The most distinctive residue at this site is the loop phenylalanine whose deletion is the commonest cause of cystic fibrosis. The target is an ABC transporter domain of the human cystic fibrosis transmembrane conductance regulator, and the binder is a nanobody. All structures and binding effects here are computed, not measured.

Target: NGDDSLFFSNFSLLGTPVLKDINFKIERGQLLAVAGSTGAGKTSLLMVIMGELEPSEGKIKHSGRISFCSQFSWIMPGTIKENIIFGVSYDEYRYRSVIKACQLEEDISKFAEKDNIVLGEGGITLSGGQRARISLARAVYKDADLYLLDSPFGYLDVLTEKEIFESCVCKLMANKTRILVTSKMEHLKKADKILILHEGSSYFYGTFSELQNLQPDFSSKLMG

Starting nanobody: EVQLVESGGGLVQPGGSLRLSCAASGFTFSKVFMSWVRQAPGKGLEWVATIQLNPWNKDYVDSVKGRFTISRDNAKKSLYLQMNSLRAEDTAVYYCAKIDLFTEKGDFDYRGQGTLVTVSS

The predicted pose of the binder on its target:
């Protein structure tokens, strides 16, 4: 139907950064995993999707609002609750679902102030993992048509990352259209489609099953 | 050096309008999300609006929807807030802020002096 959330057709960007002949499509509600080594074009692709760069060739089409979770977490001065809802209308069920999926319930329960703990200047110091989970919660709490999650699991151990990927990205966001930048095999297996970038070009686009059959040495493209 | 200089505040009657401006320098303006935040006397910082890289992607706190419009002009490195139908609760010092999402220096940054908006009869 005409409800595709994101479509790239013969897309190229020939300046700096360079992207070459990118083609992919995400249906509404699908998870696209984007993988590749450092410098392969992953961040450039996200910037193009957010409308920052005009293509040299081809076309990009998406509709609606975008929520972006940067790999570089940030905190506004204010309470943890304010940082997560970030001015969006408060809904207690949604808020509690999000903090649970991002494993923030235990952190919050240990603060005397609970959800009213003040962050940033004049507030407590957060670990890198806490900042990453708060930043992810903020992006997920926002109601959007497309979610861009750029390596959102910084500073998290392998088990915690796996648990949050399952509870948040796979379950809580099951009906959301999502692009997850990741190098993890476990994430690739769960994605509806995989785009592997190499030197600004599509090395592979398809399902995990197709990837295994067609590119048995693909793991070398994920290193780095 | 990053600089954010707010202007356009003043005293206005309820129902009136003001347009705030923020002149930015010291960074690549087109590569950051920009926000307006405000602080009423004796209160904490409140997020008001954010505009993404694509200027059609805008978000507002519920209390200002339909009354305020955020916009940006990348060529002039300027951020704007058109405030209509002002109310007493909009009285605050308004700051522009940047969110640098694509560098390791990413942070929520509101370092200007702000501009005071007073809504009273």
């Amino acid at each position: 139907n005409g409800d595709d959330s994101l479509f790239f057709s013969n897309f190229s960007l020939l300046g700096t950064p360079v992207l070459k002949d990118i083609n992919f499509k995400i249906e509404r509600g699908q998870l696209l995993a984007v993988a590749g080594s450092t410098g392969a074009g992953k961040t450039s692709l996200l910037m193009v999707i957010m409308g920052e760069l005009e293509p040299s060739e081809g076309k990009i089409k998406h509709s609606g609002r975008i929520s972006f979770c940067s790999q570089f977490s940030w905190i506004m001065p204010g309470t943890i609750k304010e940082n997560i809802i970030f001015g969006v209308s408060y809904d207690e069920y949604r808020y509690r679902s999000v903090i649970k999926a991002c494993q923030l319930e235990e952190d919050i329960s240990k603060f005397a102030e609970k959800d009213n703990i003040v962050l940033g200047e004049g507030g407590i110091t957060l670990s890198g993992g806490q900042r990453a989970r708060i930043s992810l919660a903020r992006a997920v709490y926002k109601d959007a048509d497309l979610y861009l999650l750029d390596s959102p699991f910084g500073y998290l151990d392998v088990l915690t990352e796996k648990e949050i990927f399952e509870s948040c990205v796979c379950k809580l966001m099951a009906n959301k259209t999502r692009i997850l930048v990741t190098s993890k095999m476990e994430h690739l297996k769960k994605a509806d489609k995989i785009l592997i970038l190499h030197e600004g070009s599509s090395y592979f686009y398809g399902t995990f099953s197709e990837l295994q059959n067609l590119q048995p040495d693909f793991s070398s493209k994920l290193m780095g | 050096e990053v600089q954010l200089v707010e202007s356009g505040g003043g005293l206005v009657q309820p129902g009136g309008s003001l347009r705030l401006s923020c002149a930015a320098s010291g960074f690549t303006f087109s590569k950051v999300f920009m926000s307006w935040v405000r602080q009423a006397p004796g209160k904490g910082l409140e997020w008001v609006a954010t505009i993404q890289l694509n200027p059609w992607n805008k978000d507002y706190v519920d209390s200002v929807k339909g009354r305020f419009t955020i916009s940006r002009d990348n060529a002039k490195k300027s951020l704007y807030l058109q405030m209509n139908s002002l109310r007493a609760e909009d009285t605050a010092v308004y700051y522009c802020a940047k969110i640098d999402l694509f560098t390791e220096k990413g942070d929520f940054d509101y370092r200007g002096q702000g501009t005071l908006v007073t809504v009273s009869s």

Numbering is sequential along each chain, not by an antibody scheme, which makes that phenylalanine F86. The nanobody starts with framework W47 against it, and with CDR3 reaching across target M50, F68 and W74. Each mutant is made from the template, the best design so far.

## Mutant 1: E104W

E104, in CDR3, rests against target F72. Versus the template, the E104W mutant is probably the weaker binder. The tryptophan only grazes F72, and binder F108 loses contact with target W74 and F86. The large ring may fit poorly here, and the starting design remains the template.

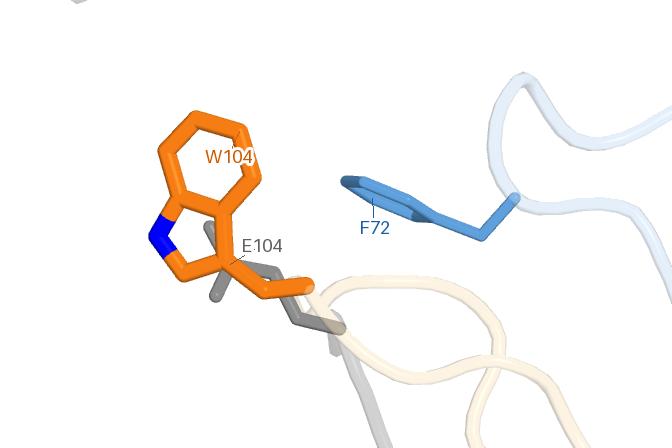
E104W beside target F72, with the old side chain gray, the new one orange and the target blue. In every panel, a dashed line is a polar contact in that particular model; only those that persist from model to model count as bonds in the text.

## Mutant 2: K31H/I99F

K31 in CDR1 lies against target M47 and E52, while I99 in CDR3 touches target W74. K31H/I99F and the template come out about equivalent in predicted binding. H31 keeps both contacts and hydrogen bonds to E52, and F99 adds target M76, but binder F108 leaves W74 and F86. Gains and losses may cancel, and neither mutation is kept.

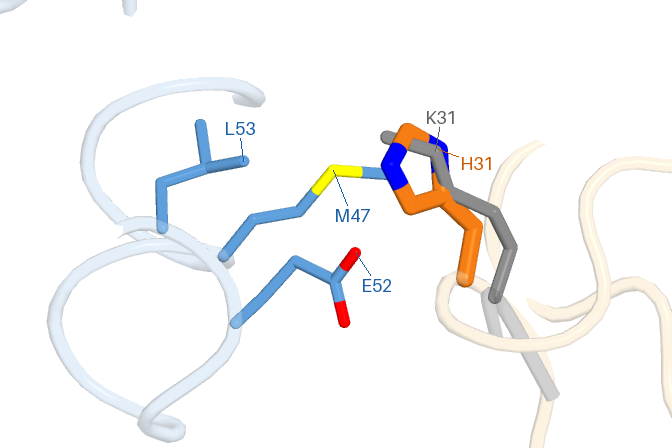
K31H with target M47, E52 and L53.

## Mutant 3: Y110R

Y110, at the end of CDR3, sits against target P77. In the Y110R mutant, the modelled bond with the target is stronger than in the template. The arginine has no settled partner in this structure, so its own contacts do not explain the gain. Elsewhere, binder T50 and D59 replace F108 against target F86, and binder L45 meets target E121, suggesting a better overall seating. This mutant becomes the template.

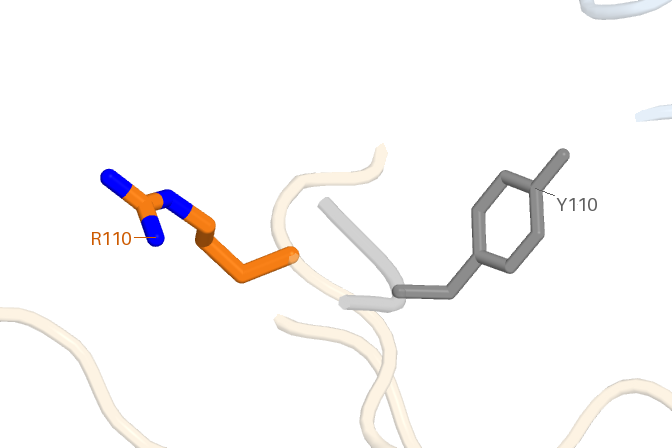
Y110R, with the old binder laid onto the new pose and no target residue near enough to draw.

## Mutant 4: D59F

D59, in CDR2, touches target F86 and forms a salt bridge with target K142. For D59F, we'd expect binding to be far weaker than the template's. The phenylalanine still reaches F86 but cannot pair with the lysine, and binder L101 loses its hold on target F68 and S70. The charge pair probably helps position the whole nanobody, and D59 stays.

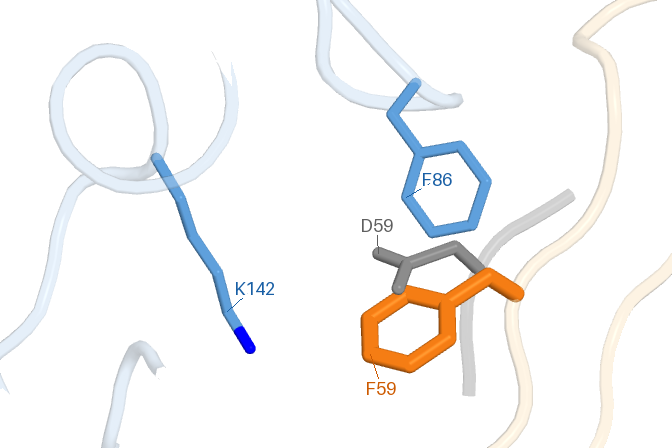
D59F with target F86 and K142.

## Mutant 5: K105E/R110Y

Neither K105 nor R110, both in CDR3, has a lasting target contact in the template. Under K105E/R110Y, interaction with the target is predicted to be disfavoured. Y110 returns to target P77 and E105 finds no partner, while binder L45 and T50 lose the contacts they gained with Y110R. Undoing that mutation may explain the decline, though the charge reversal at 105 could contribute. The template stands.

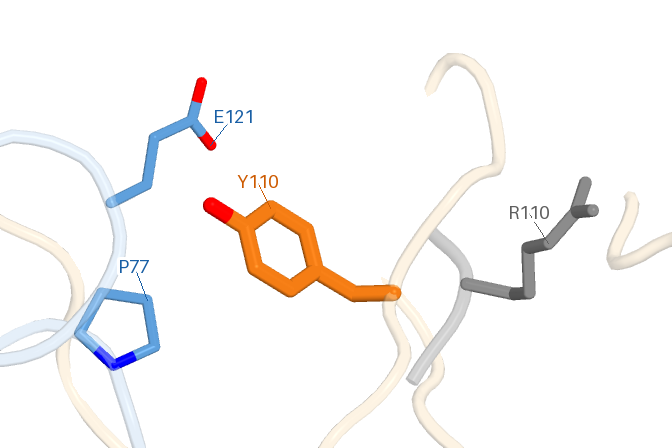
R110Y with target P77 and E121, the old binder laid onto the new pose.

## Mutant 6: T103S/G106A

In CDR3, T103 brushes target F72, and G106 only skims target S73 and W74. The T103S/G106A mutant probably binds about as well as the template. S103 remains marginal, while the new methyl group of A106 settles against F72. That small addition appears to bring no net benefit, and the pair is set aside.

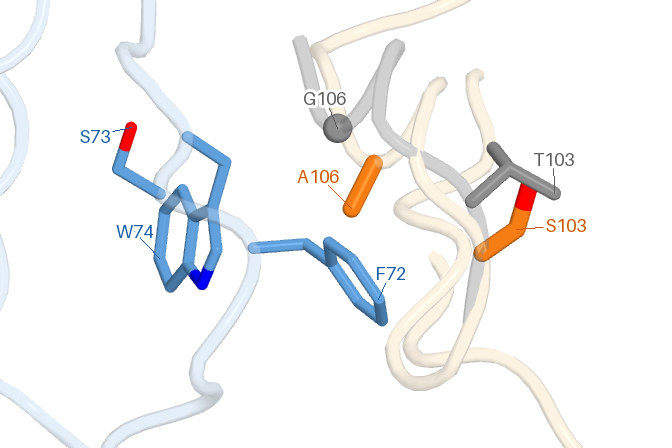
T103S/G106A with target F72, S73 and W74.

## Mutant 7: E104Y

Binder E104 still leans on target F72 in this template. Set against it, E104Y is computed to be roughly equivalent. The tyrosine preserves the F72 contact, so the negative charge seems dispensable. Maintaining that contact may be what matters, since tryptophan largely lost it, albeit on an earlier template. E104 is retained.

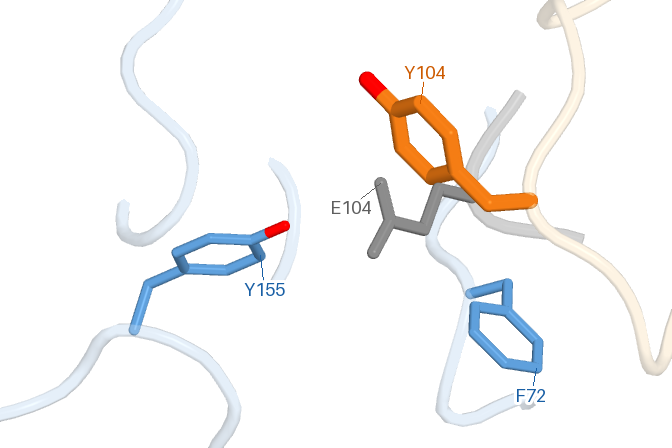
E104Y with target F72 and Y155.

## Mutant 8: F33I/L53N

F33 in CDR1 contacts target F68 and W74, and L53 in CDR2 contacts target M50. In the F33I/L53N mutant, the predicted bond with the target is much weaker than in the template. I33 hardly reaches W74, N53 lies against target E52 instead of M50, and the salt bridge from binder D59 to target K142 disappears. Reduced hydrophobic cover is a plausible cause, but the two mutations cannot be separated. Both are dropped.

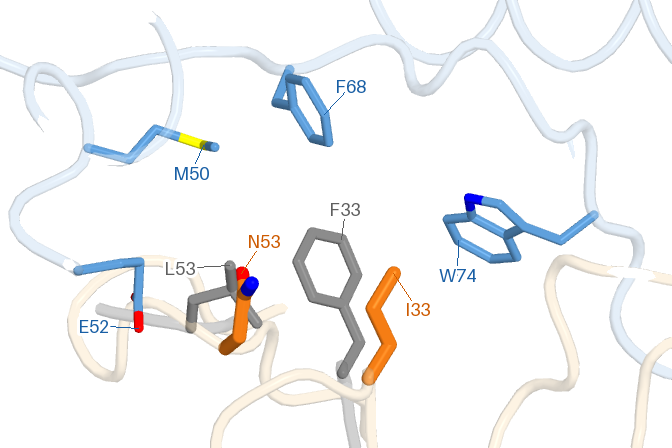
F33I/L53N with target M50, E52, F68 and W74.

## Mutant 9: T103S/D107S

D107, in CDR3, forms a salt bridge with target R131, while binder T103 just reaches target F72. For T103S/D107S, we'd expect binding about on par with the template's. S107 hydrogen bonds to R131 and the backbone of target S73 and touches target W74, while S103 stays peripheral. These contacts may compensate for the lost charge pair. The template is unchanged.

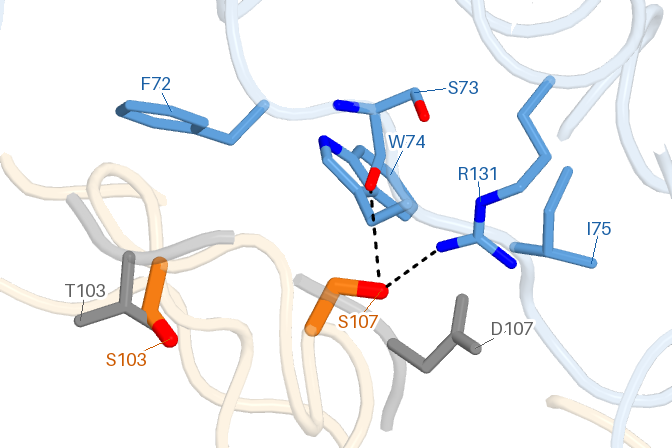
T103S/D107S with target F72, S73, W74, I75 and R131.

## Mutant 10: L53K

Binder L53 lies against M50, on a helix of the target. With L53K, the modelled interaction is disfavoured relative to the template. The lysine rests on target E52 and makes a backbone hydrogen bond to it, and the nanobody shifts, taking its L45 off target P77 and E121 and its T50 off target F86. Like asparagine, lysine trades M50 for E52, which suggests that this position suits a nonpolar side chain. L53 stays.

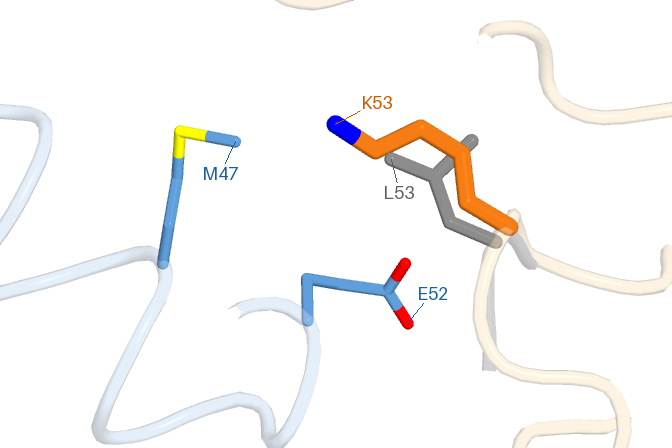
L53K with target M47 and E52, the old binder laid onto the new pose.

## Mutant 11: L101F/G106Y

In CDR3, L101 touches target F68 and hydrogen bonds through its backbone to target S70, while G106 lies at the fringe of target S73 and W74. Versus the template, L101F/G106Y is probably by far the weaker binder. The nanobody cannot be placed reliably, so there are no new contacts to interpret. Two added rings may crowd the loop, or losing glycine may restrict its shape. Neither mutation is carried forward.

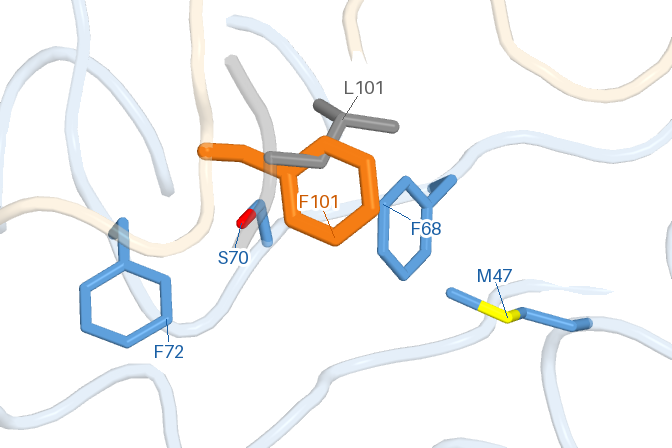
L101F with target M47, F68, S70 and F72.

## Mutant 12: K31N/T103S

K31 in CDR1 touches target M47, and T103 in CDR3 has only a glancing contact with target F72. K31N/T103S comes out stronger than the template in predicted binding. Both positions keep the same contacts, but binder F33 and F102 now meet target M50, and binder N54 hydrogen bonds to target E52. The loops may sit better against the helix, though similar contacts appeared in mutants that gained nothing. Neither mutation is tested alone, so the credit goes to the pair, and both enter the template.

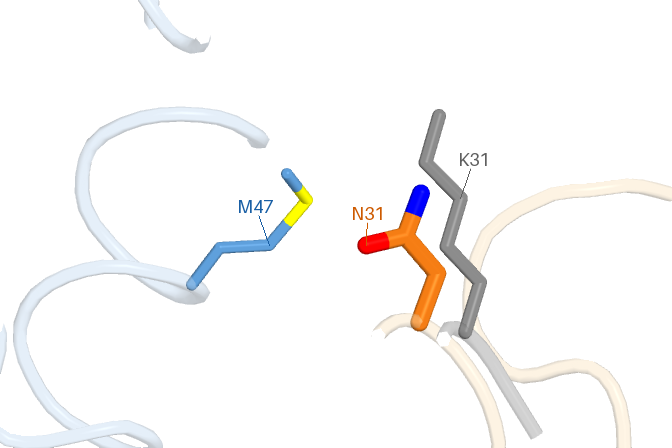
K31N with target M47.

## Mutant 13: L101V/D107P

Binder L101 holds target F68 and S70, while D107, further along CDR3, has no persistent partner in the current template. In the L101V/D107P mutant, binding is modelled as stronger than in the template. V101 keeps the F68 contact and the backbone hydrogen bond, and now also fits against S70. P107 makes no stable contact. The shorter side chain may let the loop sit closer, and proline may stiffen it. This mutant becomes the template.

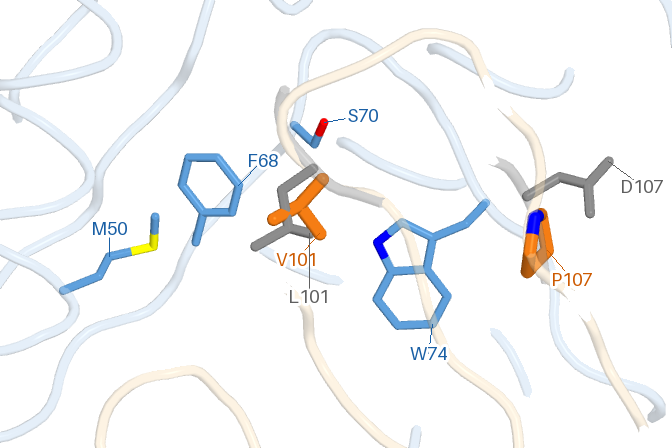
L101V/D107P with target M50, F68, S70 and W74.

## Mutant 14: T50V

T50, in CDR2, sits against target F86. For T50V, we'd expect much weaker binding than the template's. Valine still touches F86, but binder D59 no longer does, and binder L45 and I99 lose target E121 and M76, respectively. Binder R111 gains a salt bridge with E121. The threonine hydroxyl may help organise this face, though the contacts do not clearly explain so large an effect. T50 is retained.

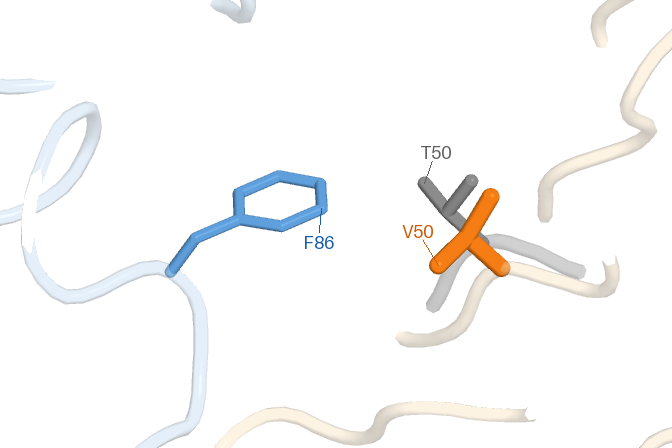
T50V with target F86.

## Mutant 15: V101L

Binder V101 lies against target F68 and S70, with a backbone hydrogen bond to the latter. Under V101L, interaction with the target is predicted to be strongly disfavoured relative to the template, and no reliable bound arrangement emerges. This isolates the value of valine when P107 is present. Leucine was accommodated alongside D107, so the proline-containing loop may leave less room for it. V101 stays.

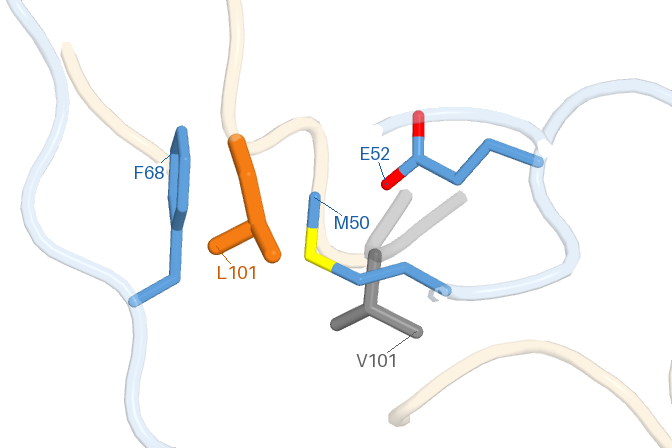
V101L with target M50, E52 and F68, the old binder laid onto the new pose.

## What the target wants

The best design is mutant 13, which carries K31N/L101V/T103S/D107P/Y110R and is predicted to bind far better than the start.

Its sequence: EVQLVESGGGLVQPGGSLRLSCAASGFTFSNVFMSWVRQAPGKGLEWVATIQLNPWNKDYVDSVKGRFTISRDNAKKSLYLQMNSLRAEDTAVYYCAKIDVFSEKGPFDRRGQGTLVTVSS

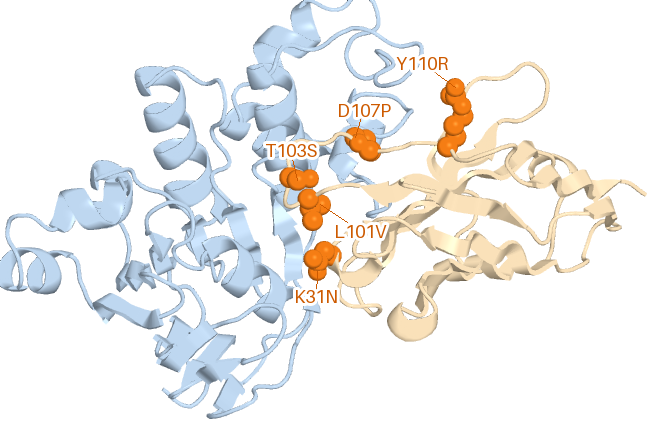
The final complex, with the target pale blue, the binder pale orange and side chains that differ from the start as orange spheres.

The predictions favour a broad hydrophobic interface supported by charge pairs. In the confidently modelled final complex, binder W47, T50 and D59 surround target F86, and binder F33, L53 and F102 cover target M50. Binder I99 meets target W74 and M76, and binder V101 fits against target F68 and S70. W47 and F102 are never varied, so their importance rests on contacts alone.

On the binder, the favoured side chains are aspartate at 59 to pair with target K142, threonine at 50, nonpolar leucine at 53, and compact valine at 101 alongside P107. Arginine is preferred to tyrosine at 110, and in the final complex it forms a salt bridge with target E121. N31 and S103 are favoured as a pair, and position 104 accepts glutamate or tyrosine against target F72.

The predictions argue against phenylalanine at 59, valine at 50, lysine at 53, tryptophan at 104 and leucine at 101 with P107, as well as the pairs F33I/L53N and L101F/G106Y. Although the site is rich in aromatic residues, no mutant that adds an aromatic ring improves predicted binding.